Student: The target is a DUF4391 domain-containing protein: MGFFEEYLVLPKSCIINARMPKKAFTDNPEFDLRKEEKSIIKEYIENIYLQYSLKPQLINIPKYEDEYIRYEEIEIIKIKITEQGKENKICDLIQKYIQYPMLIIIEFNELVKINAAIKKINKVEREKLSIEEMIYTDWINLNELTKKEKDFLRTLSINNVKTNNLFTVYEDFTNNVNSFNISKYKDVFEVKSVEDTINDIELLEKIKTIESEITTLRNNIKKESNIGAKVELNVKIKELQKKIEEIKNRLN

The starting nanobody, numbered sequentially, is: QVQLQESGGGLVEAGGSLRLSCLGSGLTISVMDMGWFRQAPGKEREFVASISDSGDSTNYADSVKGRFTISRDNAKNTVYLQMSSLKPEDTAVYYCAGSFLKSIIVWGQGTQVTVSS

Tutor: Every structure and every effect on binding here comes from computation rather than experiment.

Student: Is the D53Y candidate likely to gain or lose affinity for the target?

Tutor: Likely neither; predicted affinity holds. In CDR2, Asp53 forms a salt bridge with target Lys55. Tyrosine trades that for a hydrogen bond to target Gln57, which may compensate. The starting design remains our template.

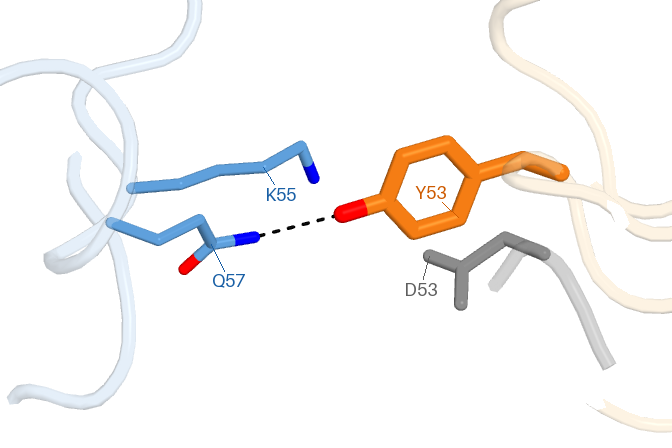
D53Y, with the old side chain gray, the new one orange, and target Lys55 and Gln57 blue. Each close-up shows one of several predicted models, with close polar atoms joined by dashes; only those that persist from model to model count as bonds in the text.

Student: S103D: good idea or bad idea for binding?

Tutor: Neither, really. Modelled binding holds steady, and the template stays. This CDR3 position loses its hydrogen bond to the backbone of target Tyr97 but keeps its own backbone bond to target Asn28, so the lost bond seems dispensable.

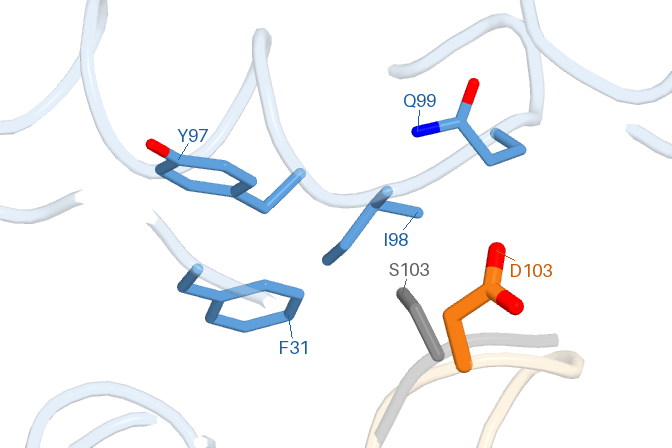
S103D beside target Phe31, Tyr97, Ile98 and Gln99.

Student: Does K102Y weaken the interaction?

Tutor: Yes, it is predicted to, so Lys102 stays in CDR3. Both side chains lie against target Tyr100, but neutral tyrosine cannot keep lysine's salt bridge to target Glu72, which may be the cost here.

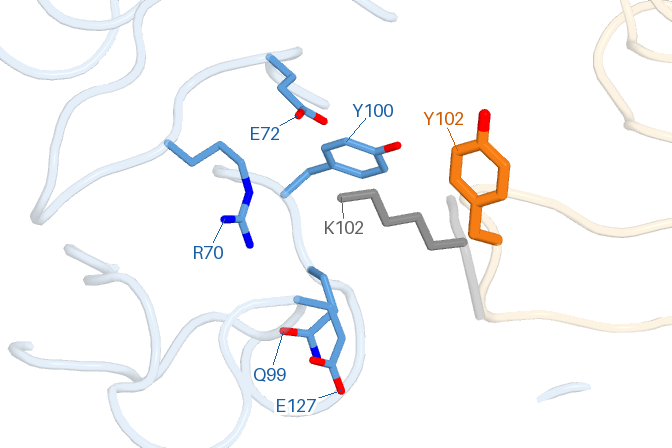
K102Y near target Arg70, Glu72 and Tyr100.

Student: Should L101V gain or lose affinity?

Tutor: Neither is expected, and the template keeps leucine. In CDR3, Leu101 nestles against target Leu50, Glu75, Ile98 and Tyr100. The shorter valine no longer reaches Leu50, and binder Ser103 loses its backbone bond to target Asn28, but the remaining packing apparently suffices.

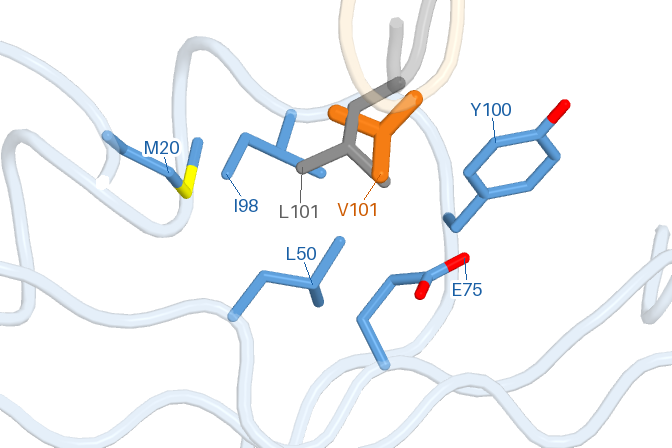
L101V among target Met20, Leu50, Glu75, Ile98 and Tyr100.

Student: Is V31P a good or bad idea?

Tutor: Good idea: predicted affinity rises, and this candidate becomes the template. Valine and proline both rest on target Ile16, and binder Lys102 actually loses its salt bridge, so the contacts don't explain the gain. Proline restricts the backbone and might steady CDR1 in a useful shape.

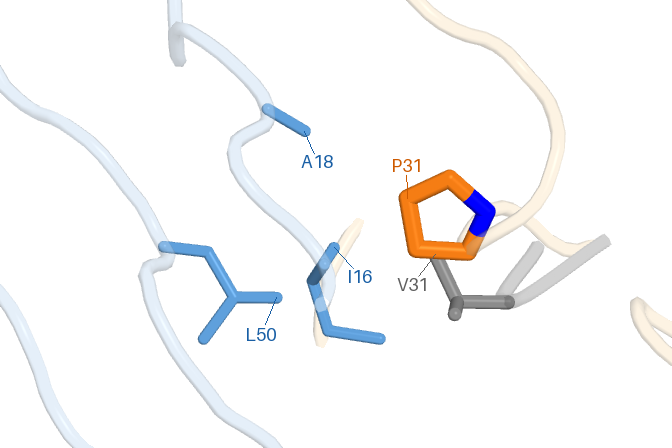
V31P beside target Ile16, Ala18 and Leu50.

Student: Does P31L weaken the interaction?

Tutor: Yes, the modelled interaction weakens, so proline stays. Leucine still meets target Ile16. Elsewhere, binder Lys102 regains its salt bridge and Ser103 reaches target Phe31, but binder Phe100 loses contact with target Ala18. That loss, or a more flexible loop, may outweigh the additions.

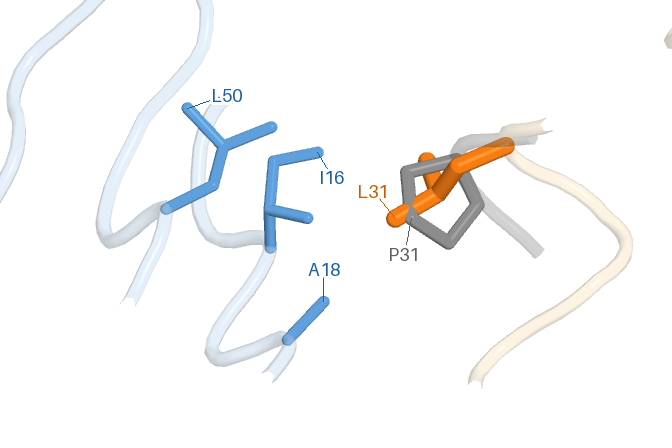
P31L beside target Ile16, Ala18 and Leu50.

Student: Is L101S likely to gain or lose affinity?

Tutor: It is predicted to lose a great deal, so Leu101 remains. This candidate has no reliably modelled binding arrangement, so its contacts can't be compared. Since valine is tolerated, the target patch around Ile98 and Tyr100 probably needs a hydrophobic partner, which small, polar serine cannot supply.

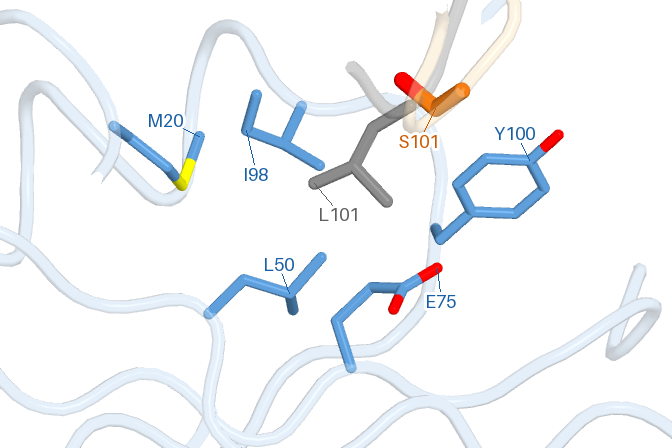
L101S with target Met20, Leu50, Glu75, Ile98 and Tyr100.

Student: I105D: good or bad for binding?

Tutor: Bad; computed binding drops, and the template is unchanged. Either side chain at this CDR3 position only grazes target Ala24, so contacts offer little explanation. Aspartate may carry a desolvation cost or disturb the loop.

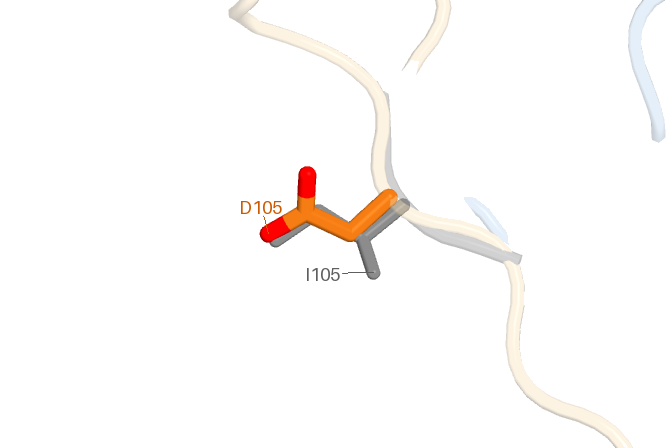
I105D, with no target residue close enough to be drawn.

Student: Does T28N loosen the binder's hold?

Tutor: No, the predicted interaction tightens, and the substitution joins the template. In CDR1, threonine brushes target Asn17 and Ala18, while asparagine brushes Ile16 and Ala18. Such faint contacts leave the gain unexplained.

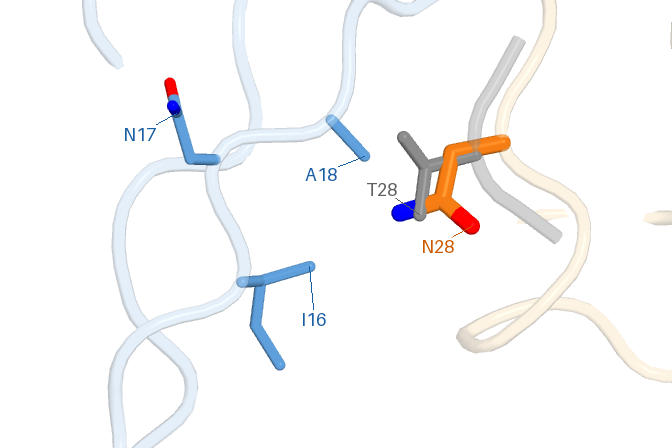
T28N near target Ile16, Asn17 and Ala18.

Student: Would F100M gain or lose affinity?

Tutor: It is expected to lose affinity, so Phe100 stays in CDR3. Methionine keeps the contact with target Met20 and adds Leu50. Binder Pro31 and Leu101 also gain packing, and the Lys102 salt bridge returns. More contacts need not mean a better fit: a flat, rigid ring may suit this surface better than a flexible chain.

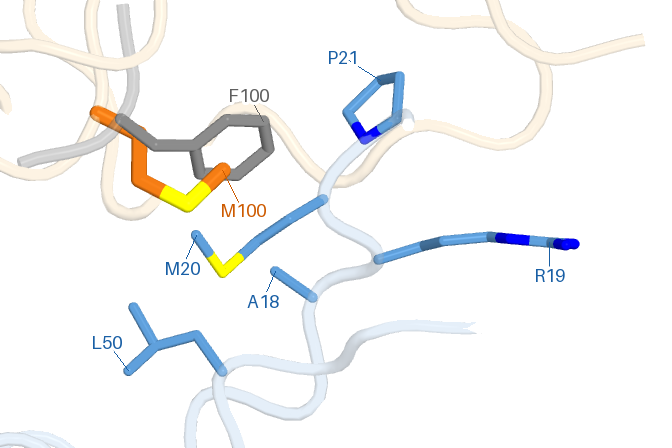
F100M among target Ala18, Met20, Pro21 and Leu50.

Student: What about D53Y on the current template, good idea or bad?

Tutor: Bad idea; predicted binding drops sharply, and Asp53 stays. Tyrosine again swaps the salt bridge to target Lys55 for a hydrogen bond to Gln57, now also leaning on Lys55. Binder Lys102 regains target Glu72 and Tyr100. These contacts don't explain so large a drop, but a substitution that is neutral in one background can evidently be costly once CDR1 changes.

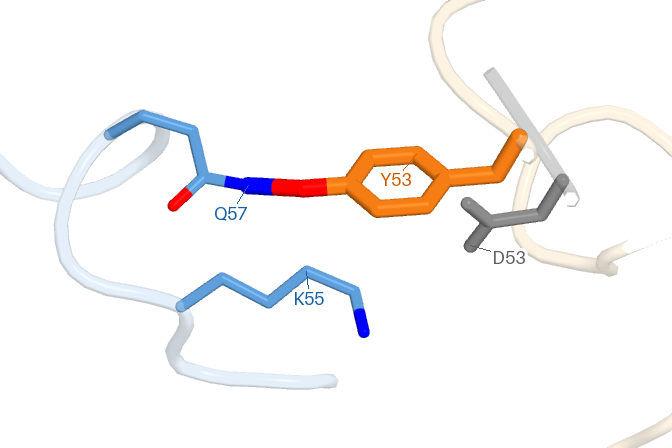
D53Y beside target Lys55 and Gln57.

Student: Does S103Y weaken the interaction?

Tutor: Yes, in the prediction it does, so serine is kept. Tyrosine retains the backbone bond to target Asn28 and presses against Phe31 and Gln99, but loses the bond to Tyr97. Binder Lys102 recovers target Glu72 and Tyr100, while binder Ile104 parts from target Ile98. The bulky ring may disturb that neighbouring hydrophobic packing.

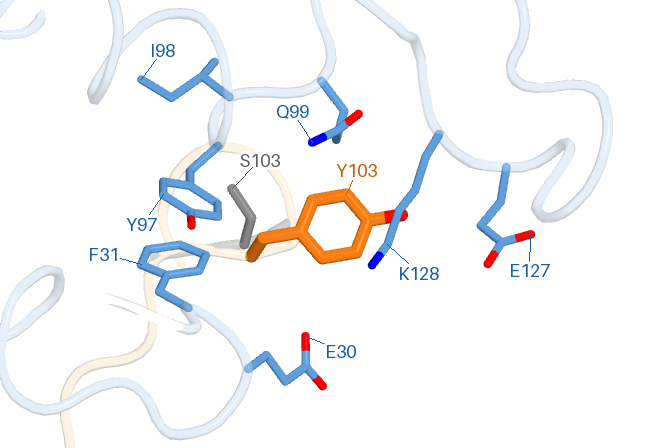
S103Y near target Phe31, Tyr97, Ile98 and Gln99.

Student: Is F100Y likely to gain or lose affinity?

Tutor: A large loss is predicted, so phenylalanine remains. Tyrosine keeps target Met20, touches Ala18 and hydrogen-bonds to the backbone of Arg19, which hardly suggests a penalty. Perhaps accommodating the hydroxyl costs more than its bond repays.

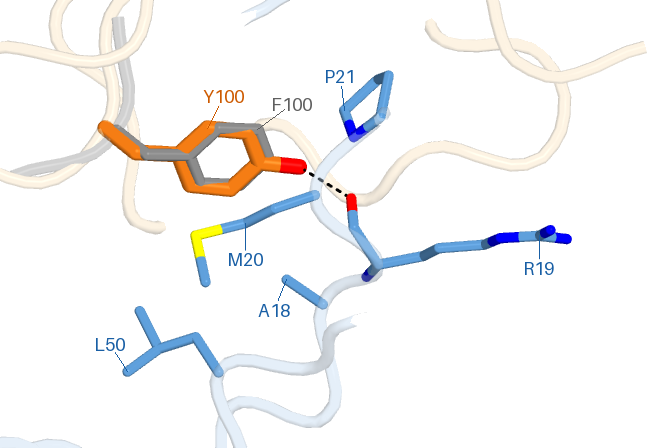
F100Y among target Ala18, Arg19, Met20 and Leu50.

Student: L27Q: good idea or bad idea?

Tutor: Good idea; computed affinity rises, and this candidate becomes the template. In CDR1, Leu27 rests on target Pro21. Glutamine instead lies along target Ala18 and Arg19 and hydrogen-bonds to the Arg19 backbone. Binder Gln1 also settles against target Arg19 and Pro21, and binder Ser103 against target Phe31. An amide probably suits this spot because it can pair with backbone groups, as leucine's side chain cannot.

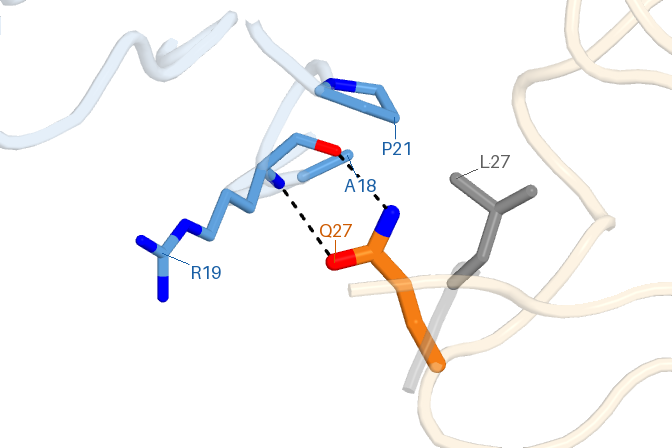
L27Q beside target Ala18, Arg19 and Pro21.

Student: Which design is best overall?

Tutor: The one carrying L27Q, T28N and V31P, with a confidently modelled interface and far better predicted binding than the start: QVQLQESGGGLVEAGGSLRLSCLGSGQNISPMDMGWFRQAPGKEREFVASISDSGDSTNYADSVKGRFTISRDNAKNTVYLQMSSLKPEDTAVYYCAGSFLKSIIVWGQGTQVTVSS

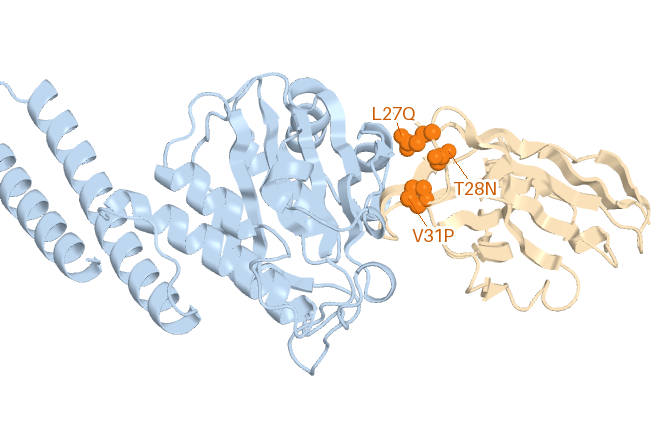
The final complex, with the target pale blue, the binder pale orange, and the L27Q, T28N and V31P side chains as orange spheres.

Student: What does this target want from a binder?

Tutor: The predictions favor a hydrophobic CDR3 face: Phe100 on target Ala18 and Met20, Leu101 against target Leu50, Ile98 and Tyr100, Ile104 among target Met20, Phe25, Phe31 and Ile98, and Val106 on target Pro21. The last two are supported by contacts alone. Binder position 100 does best with a plain aromatic ring, while 101 accepts leucine or valine.

Around that face, they favor binder Gln27 for backbone hydrogen bonding, Asn28 and Pro31 in the same loop, Asp53 opposite target Lys55, and a small residue at 103. Lysine beats tyrosine at 102, although its salt bridge is absent from the best design. They argue against serine at 101, methionine or tyrosine at 100, leucine at 31, tyrosine at 103, aspartate at 105 and, once Asn28 and Pro31 are in place, tyrosine at 53.